The starting design is a 91-residue helical minibinder directed at a phosphotyrosine protein phosphatase I domain-containing protein from Candidatus Uhrbacteria bacterium.

Target sequence: MGMKILTMCAFGKNRSRYLAEYLEKKGYDTDFAGVCQDHDEVQEKIDVADVIIAVHPDIKEQLQLWYDVKQKMIIGLNVEDRPEVVLPEGKTLDGEAWGDFQEKEVYPKLIKDIEERLK

Starting binder sequence: QSKAELLQAYLDTAKGVLDAAEKLLDAIGGGASKAEVKKLNEDFRKALERFSKARDASPDEGYSPDDIELKEQYLRAVNHAFSDSAQALRQ

Predicted starting complex, target first:
Amino acid sequence: MGMKILTMCAFGKNRSRYLAEYLEKKGYDTDFAGVCQDHDEVQEKIDVADVIIAVHPDIKEQLQLWYDVKQKMIIGLNVEDRPEVVLPEGKTLDGEAWGDFQEKEVYPKLIKDIEERLK
Amino acid sequence: QSKAELLQAYLDTAKGVLDAAEKLLDAIGGGASKAEVKKLNEDFRKALERFSKARDASPDEGYSPDDIELKEQYLRAVNHAFSDSAQALRQ
């Protein structure tokens, strides 16, 4: 029985899903969730996980405030996905432009950060 | 459930998140105790949970210009409250 990894972001739709899929392709047993999703469902995923990867420091803090994480190992990454924080001019994005931003700016940083931690 | 009813529920929960975020930020800025901030942060989590479920059920279109402006105000308030509460309660 291998180690179970849970990746976490805000809503469980983008950063955590992408990272979980990446790690699954590398042979890890993974799941993903968002700290803002259904509390009992998220808590159950936390309870069965051996390691939690929080994609941003704010996610790591809210995870510990909102859930019983017991003494599980929590790896904190530092990957921002808010266009208004990352992009020049503070722009917000939606639709295809937002997806393109995730693909070009956010997801490569996730991979870089996790690969540095897995060494 | 009609599309209009689903859209209204989503907009109602977005307003709920804005209300919870504003109360949380006001408490932090006003020097409220950690216990009060923690309670308001839990209220914020519950509002976000309701919003998350309603957004998942909502249609992708049908928004008016006023609805779009509300969405942008929501994004700014949520991000601010999420970060500030994490920092305020970190100890």

All structures and binding effects described here are model predictions, and experiments might show otherwise. Binder helix 2 runs past target Trp66 and the loops bearing Phe11, Lys13, Cys36 and Asp38. Helix 3 lies against the target helix spanning Pro57 to Trp66. Each design mutates the parent, the best binder so far, and is compared with it.

The pair p.Glu42Gln and p.Ser83Gln causes a large predicted loss, with no reliable binding pose. In the parent, Glu42 only grazes target Trp66, while Ser83 hydrogen-bonds to target Asp58. Glutamine may be too long for that bond, though either mutation could be responsible.

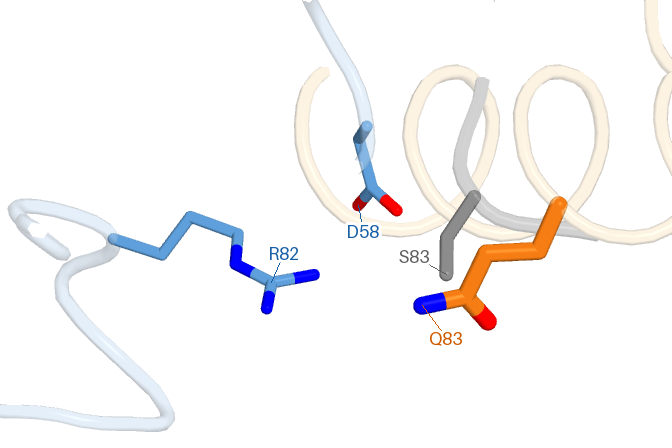
The p.Ser83Gln site beside target Asp58 and Arg82, with the old side chain gray, the new one orange and target residues blue. Only one of the repeated predictions is pictured each time, with dashes for its possible hydrogen bonds; the text goes by what most predictions agree on, which may be fewer bonds.

Combining p.Arg45Tyr with p.Glu49Arg is predicted to impair binding severely, leaving the placement uncertain. Arg45 normally rests on target His39 and Trp66, and Glu49 hydrogen-bonds to the His39 backbone. Arginine would relieve the repulsion between Glu49 and target Asp38, but cannot accept that hydrogen bond.

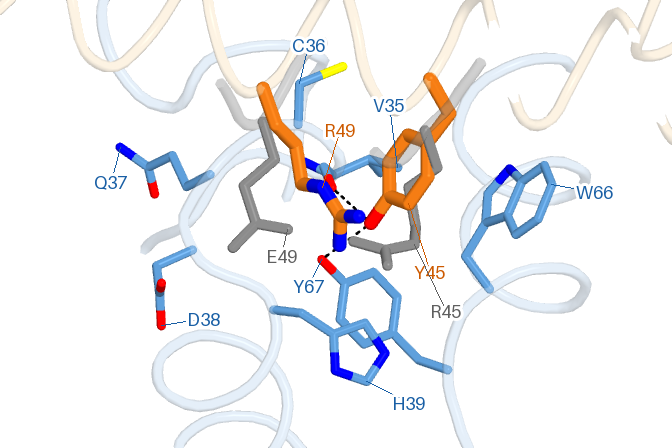
p.Arg45Tyr and p.Glu49Arg near target Asp38, His39 and Trp66.

With p.Leu48Lys and p.Glu49Asp, predicted affinity decreases sharply and no dependable pose emerges. Lysine puts a charge where leucine lay against target Cys36, and the shorter aspartate may fall short of the target His39 backbone.

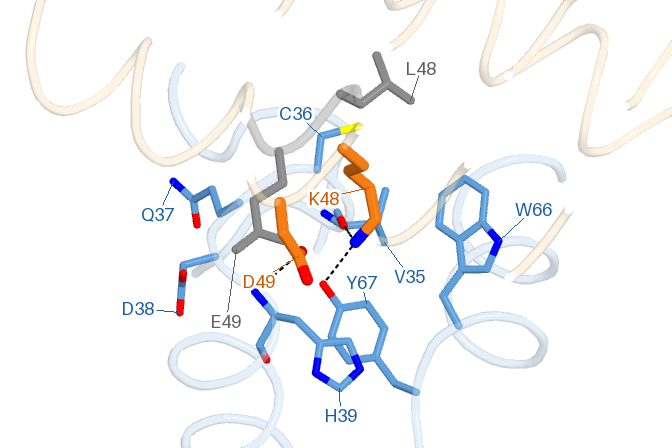
p.Leu48Lys and p.Glu49Asp near target Cys36, Asp38 and His39.

The design carrying p.Asn41Tyr and p.Asn79Glu underperforms in silico. Tyr41 still leans on target Trp66 but lacks asparagine's hydrogen bonds to target Gln62 and Trp66. Glu79 gives up contact with target Arg82 and a hydrogen bond to target Glu84. New contacts elsewhere, including binder Arg76 against target Trp98, apparently do not compensate.

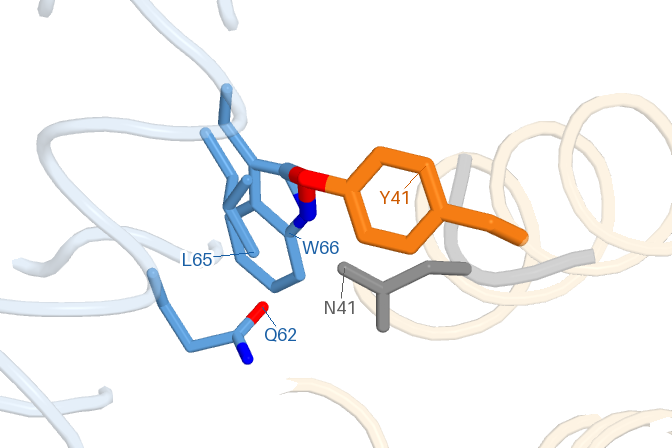
p.Asn41Tyr beside target Gln62, Leu65 and Trp66.

For p.Glu49Asp with p.Arg90Leu, predicted binding is greatly reduced, and the binder cannot be placed with confidence. The acid at position 49 is again shortened, while leucine removes a positive charge that lay against target Glu61, on an acidic stretch of helix.

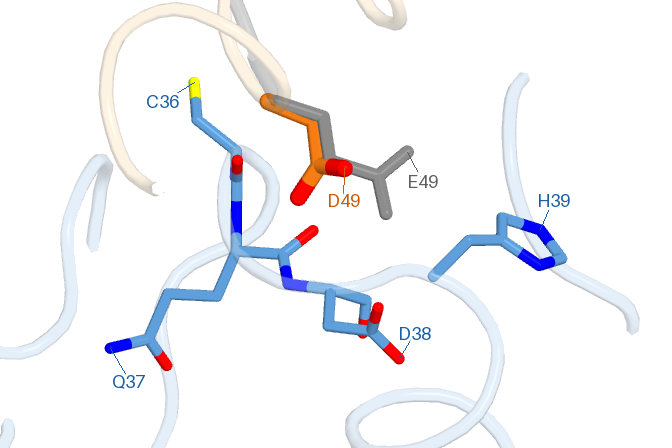
p.Glu49Asp laid onto the parent's pose, near target Asp38 and His39.

Introducing p.Ala9Lys and p.Ala86Ser gives a large predicted gain, and this design becomes the parent. Position 9, on helix 1, has no consistent target contact before or after. Ala86 lay against target Glu61 and Gln62, whereas Ser86 sits on target Asp58, where a small hydroxyl plausibly suits the polar surroundings. Binder Leu48 now reaches target Trp66, Val78 meets target Phe11, and His80 replaces Asn79 in bonding to target Glu84. The serine is the likelier cause, but it is not tested alone.

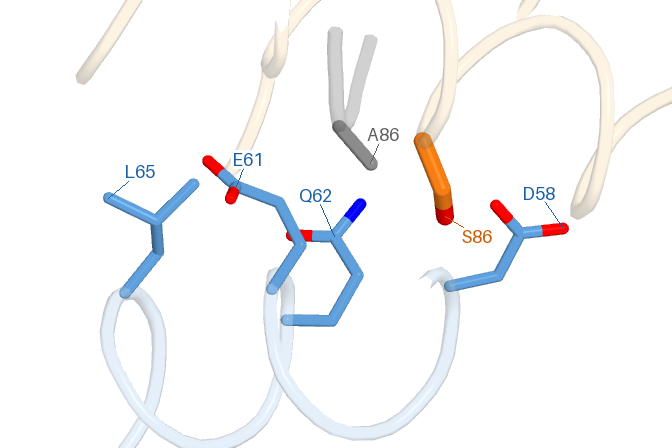
p.Ala86Ser among target Asp58, Glu61, Gln62 and Leu65.

Together, p.Arg55Tyr and p.Glu72Phe underperform the new parent by a wide margin in silico. Both original residues scarcely reach the target; Tyr55 now lies against target Lys13, and Phe72 against target Pro83, Thr92, Leu93 and Trp98. However, binder Asn41 loses its backbone hydrogen bond to target Trp66, and His80 its bond to target Glu84. Added bulk at the edges may disturb the central fit.

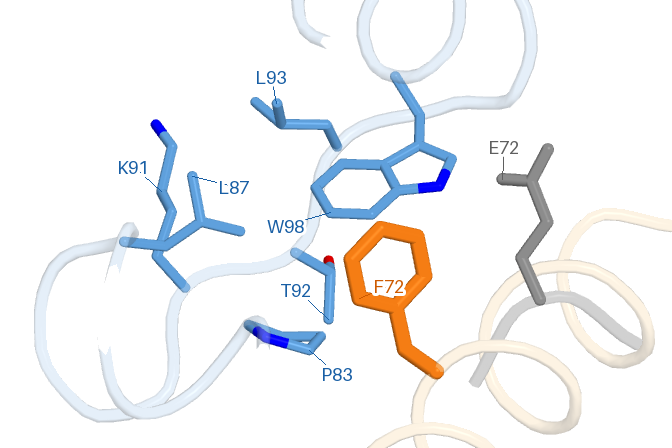
p.Glu72Phe near target Pro83, Thr92, Leu93 and Trp98, with the parent laid onto the new pose.

The mutations p.Ser52Thr and p.Arg90Glu bring a steep predicted loss and no credible pose. Threonine adds a branch where Ser52 meets target Phe11. In this parent, Arg90 forms a salt bridge with target Asp58 and contacts target Pro57 and Glu61, so a glutamate would probably be repelled.

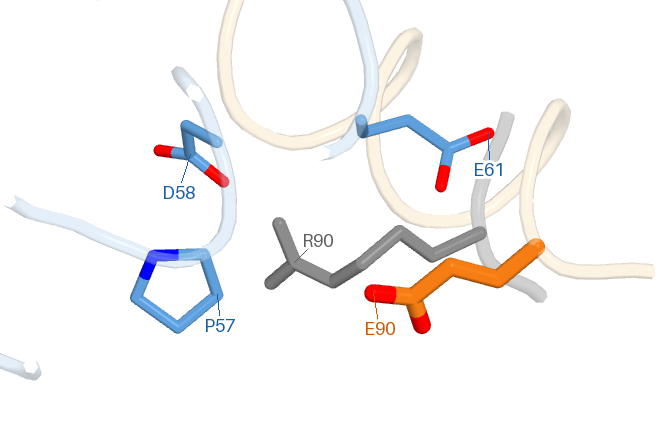
p.Arg90Glu laid onto the parent's pose, facing target Pro57, Asp58 and Glu61.

When p.Ala81Asp accompanies p.Gln87Arg, predicted affinity falls heavily and the pose is unresolved. Ala81 has no lasting target contact, and Gln87 only brushes target Asp58 and Arg82, so lost contacts do not explain the result. Aspartate might destabilize helix 3.

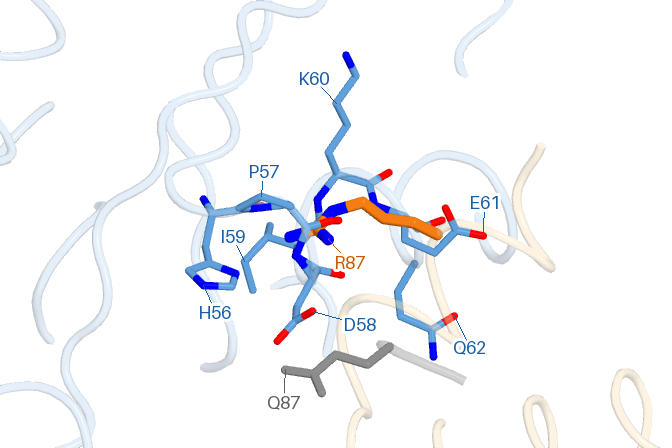
p.Gln87Arg laid onto the parent's pose, near target Pro57, Asp58 and Glu61.

Pairing p.Arg55Met with p.Phe82His is predicted to impair binding strongly. Met55 settles against target Phe11 and Lys13. Binder Phe82, however, fills a largely hydrophobic pocket formed by target Val35, Cys36, Asp58, Ile59, Gln62 and Trp66, and the smaller, polar histidine retains only Gln62. Binder Asn41 also loses its hold on target Gln62 and Trp66.

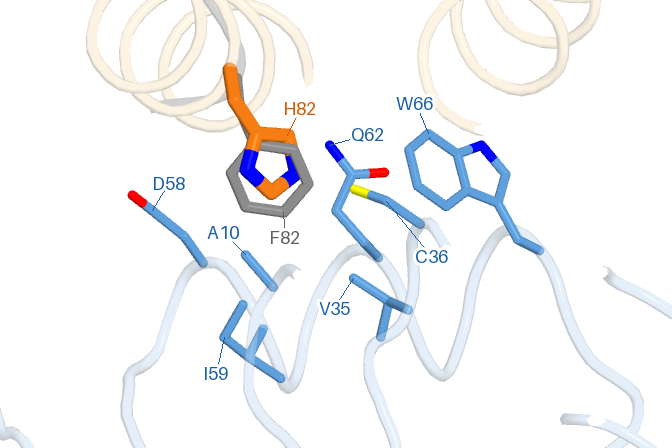
p.Phe82His among target Val35, Cys36, Ile59, Gln62 and Trp66.

With p.Glu72Leu and p.Leu89Met, predicted binding is much reduced. Leu72 finds no stable partner, and Met89 trades leucine's contact with target Leu65 for a glancing one with target Glu61. Binder Asn41 loses hydrogen bonds to target Gln62 and Trp66, suggesting a looser grip on this target helix.

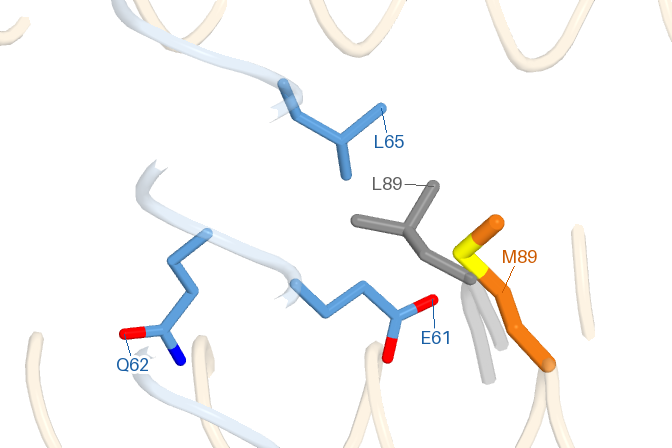
p.Leu89Met beside target Glu61, Gln62 and Leu65.

The combination of p.Arg55Trp and p.Phe82His yields a predicted loss, milder than with methionine at position 55. Trp55 lies against target Phe11 and Lys13. His82 now touches target Cys36 and hydrogen-bonds to target Gln62, but still misses Val35, Ile59 and Trp66, and binder Asn41 again loses hydrogen bonds. Both histidine designs are consistent with an underfilled pocket.

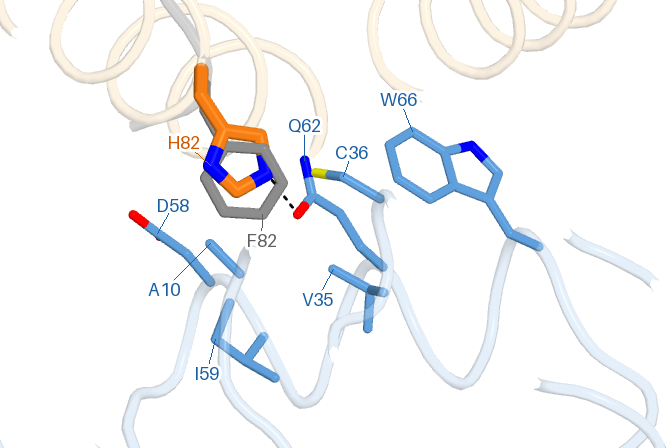
p.Phe82His beside target Val35, Cys36, Ile59, Gln62 and Trp66.

For p.Asn41Met with p.Phe51Tyr, predicted affinity decreases markedly. Tyr51 preserves the contact with target Phe11, but Met41 only skims target Leu65 and Trp66, and the hydrogen bonds to Gln62 and Trp66 disappear. As with tyrosine at position 41, the missing amide is a plausible cause.

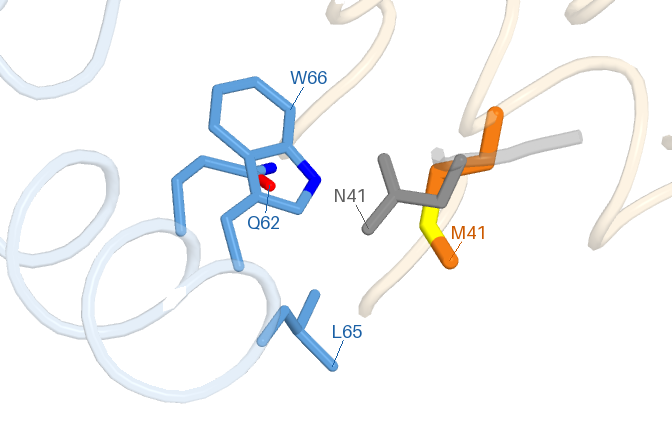
p.Asn41Met near target Gln62, Leu65 and Trp66.

The design with p.Phe82Leu and p.Gln87Val substantially underperforms in silico. Leu82 keeps target Cys36, Gln62 and Trp66 but no longer reaches Val35, Asp58 or Ile59, while Val87 is out of contact. Helix 2 also shifts its contacts, with binder Phe51 leaving target Phe11. Hydrophobicity without phenylalanine's size and shape seems insufficient.

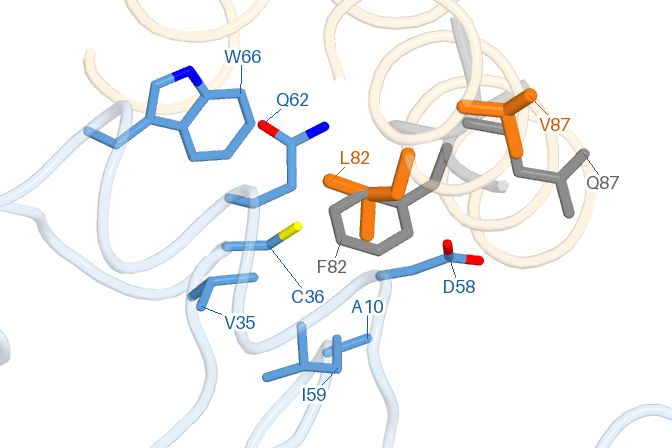
p.Phe82Leu and p.Gln87Val, with target Val35, Cys36, Asp58, Ile59, Gln62 and Trp66.

Adding p.Leu48Val and p.Asn79Glu is predicted to improve binding, and both pass into the next parent. Val48 keeps leucine's contacts with target Cys36 and Trp66, and Glu79 remains marginal, just reaching target Arg82. Binder Glu72 now lies against target Asp94 despite their like charges, and Arg76 meets target Thr92. The smaller valine may let the helices settle differently, but neither mutation is isolated. The earlier predicted loss involving p.Asn79Glu may therefore reflect its partner, p.Asn41Tyr, or the different parent.

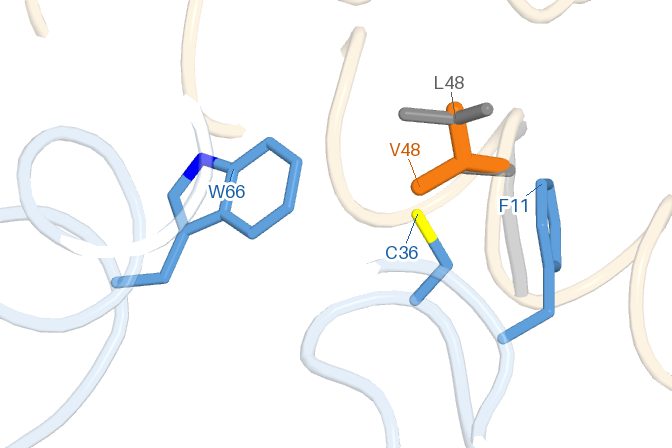
p.Leu48Val beside target Phe11, Cys36 and Trp66.

Applied to this parent, p.Glu49Leu and p.Ser86His produce a large predicted loss, with no trustworthy pose. Leucine cannot make the side-chain hydrogen bond to the target His39 backbone. Ser86 here bonds to the backbone of target Asp58, a close approach that may leave no room for histidine.

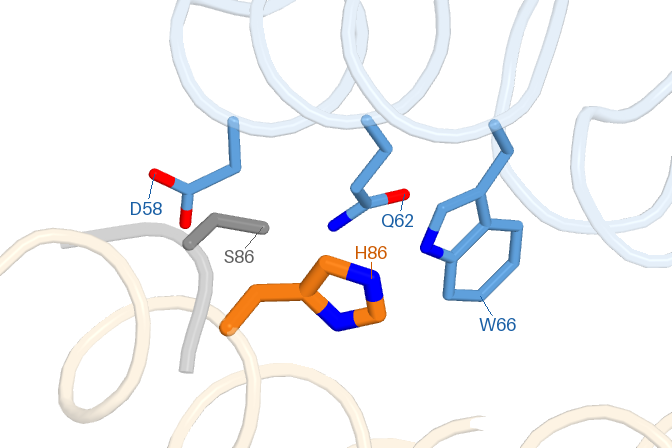
p.Ser86His near target Asp58, Gln62 and Trp66.

With p.Phe44Tyr and p.Glu72Tyr, predicted binding is reduced. Tyr44 still rests on target Trp66, and Tyr72 contacts target Asp94 without glutamate's charge repulsion. Yet binder Arg76 loses its salt bridge to Asp94, and His80 leaves target Arg82, which may outweigh that relief.

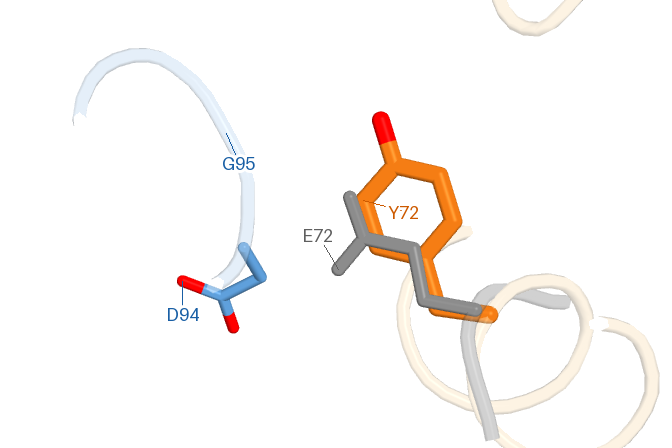
p.Glu72Tyr beside target Asp94 and Gly95.

The pair p.Arg45Leu and p.Phe82Tyr lowers predicted affinity drastically, and no convincing pose is found. Leucine lacks the reach and charge of the arginine that spans target His39 and Trp66. Tyrosine would push a hydroxyl into the pocket lined by target Val35 and Ile59, where it may lack space or a partner.

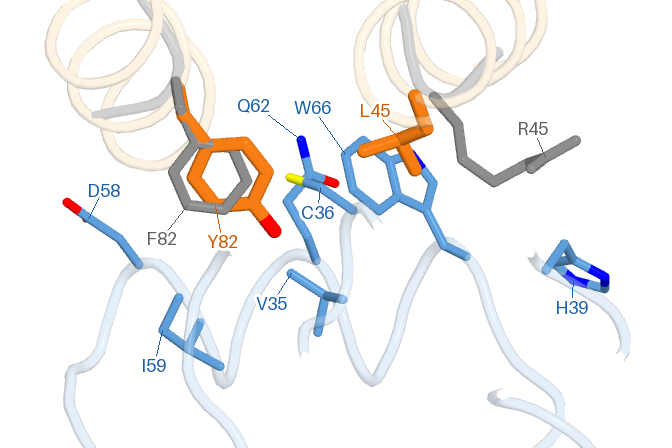
p.Arg45Leu and p.Phe82Tyr laid onto the parent's pose, near target Val35, His39, Ile59 and Trp66.

The best design overall carries p.Ala9Lys, p.Leu48Val, p.Asn79Glu and p.Ala86Ser. It far outperforms the start in silico, and its interface is predicted with confidence.

Final binder sequence: QSKAELLQKYLDTAKGVLDAAEKLLDAIGGGASKAEVKKLNEDFRKAVERFSKARDASPDEGYSPDDIELKEQYLRAVEHAFSDSSQALRQ

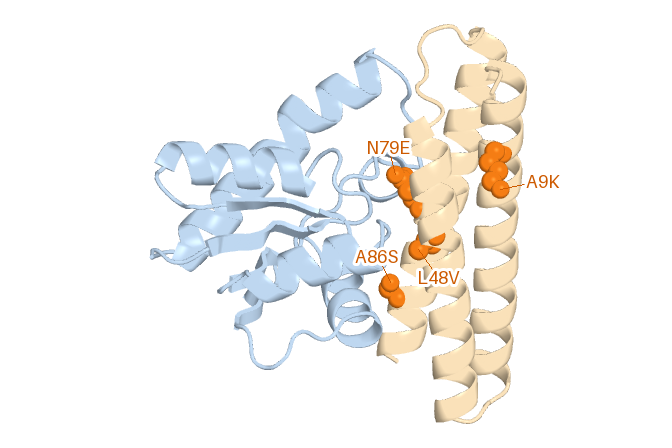
The final complex, with the target pale blue, the binder pale orange and side chains that differ from the start as orange spheres.

Because mutations come in pairs, the preferences at single positions remain inferences. The predictions favor phenylalanine at binder position 82, filling the pocket between target Val35, Ile59 and Trp66, and asparagine at 41, hydrogen-bonding to target Gln62 and Trp66. Binder Phe44, Arg45 and a compact hydrophobic residue at 48 surround Trp66, Leu89 covers target Leu65, and Phe51, Ser52 and Val78 meet target Phe11.

On the polar surface, the predictions favor small serines at 83 and 86 and arginine at 90 around target Asp58, with a full-length glutamate at 49 reaching the target His39 backbone. Binder Lys53, Asp56 and Arg76 supply opposite charges for target Asp38, Lys13 and Asp94, respectively, and His80 bonds to target Arg82 and Glu84. The predictions disfavor smaller or more polar residues at 82, larger ones at 83 and 86, losing the amide at 41 or the positive charge at 90, and bulky hydrophobic additions at 55 and 72, whose extra peripheral contacts come with losses elsewhere in the interface.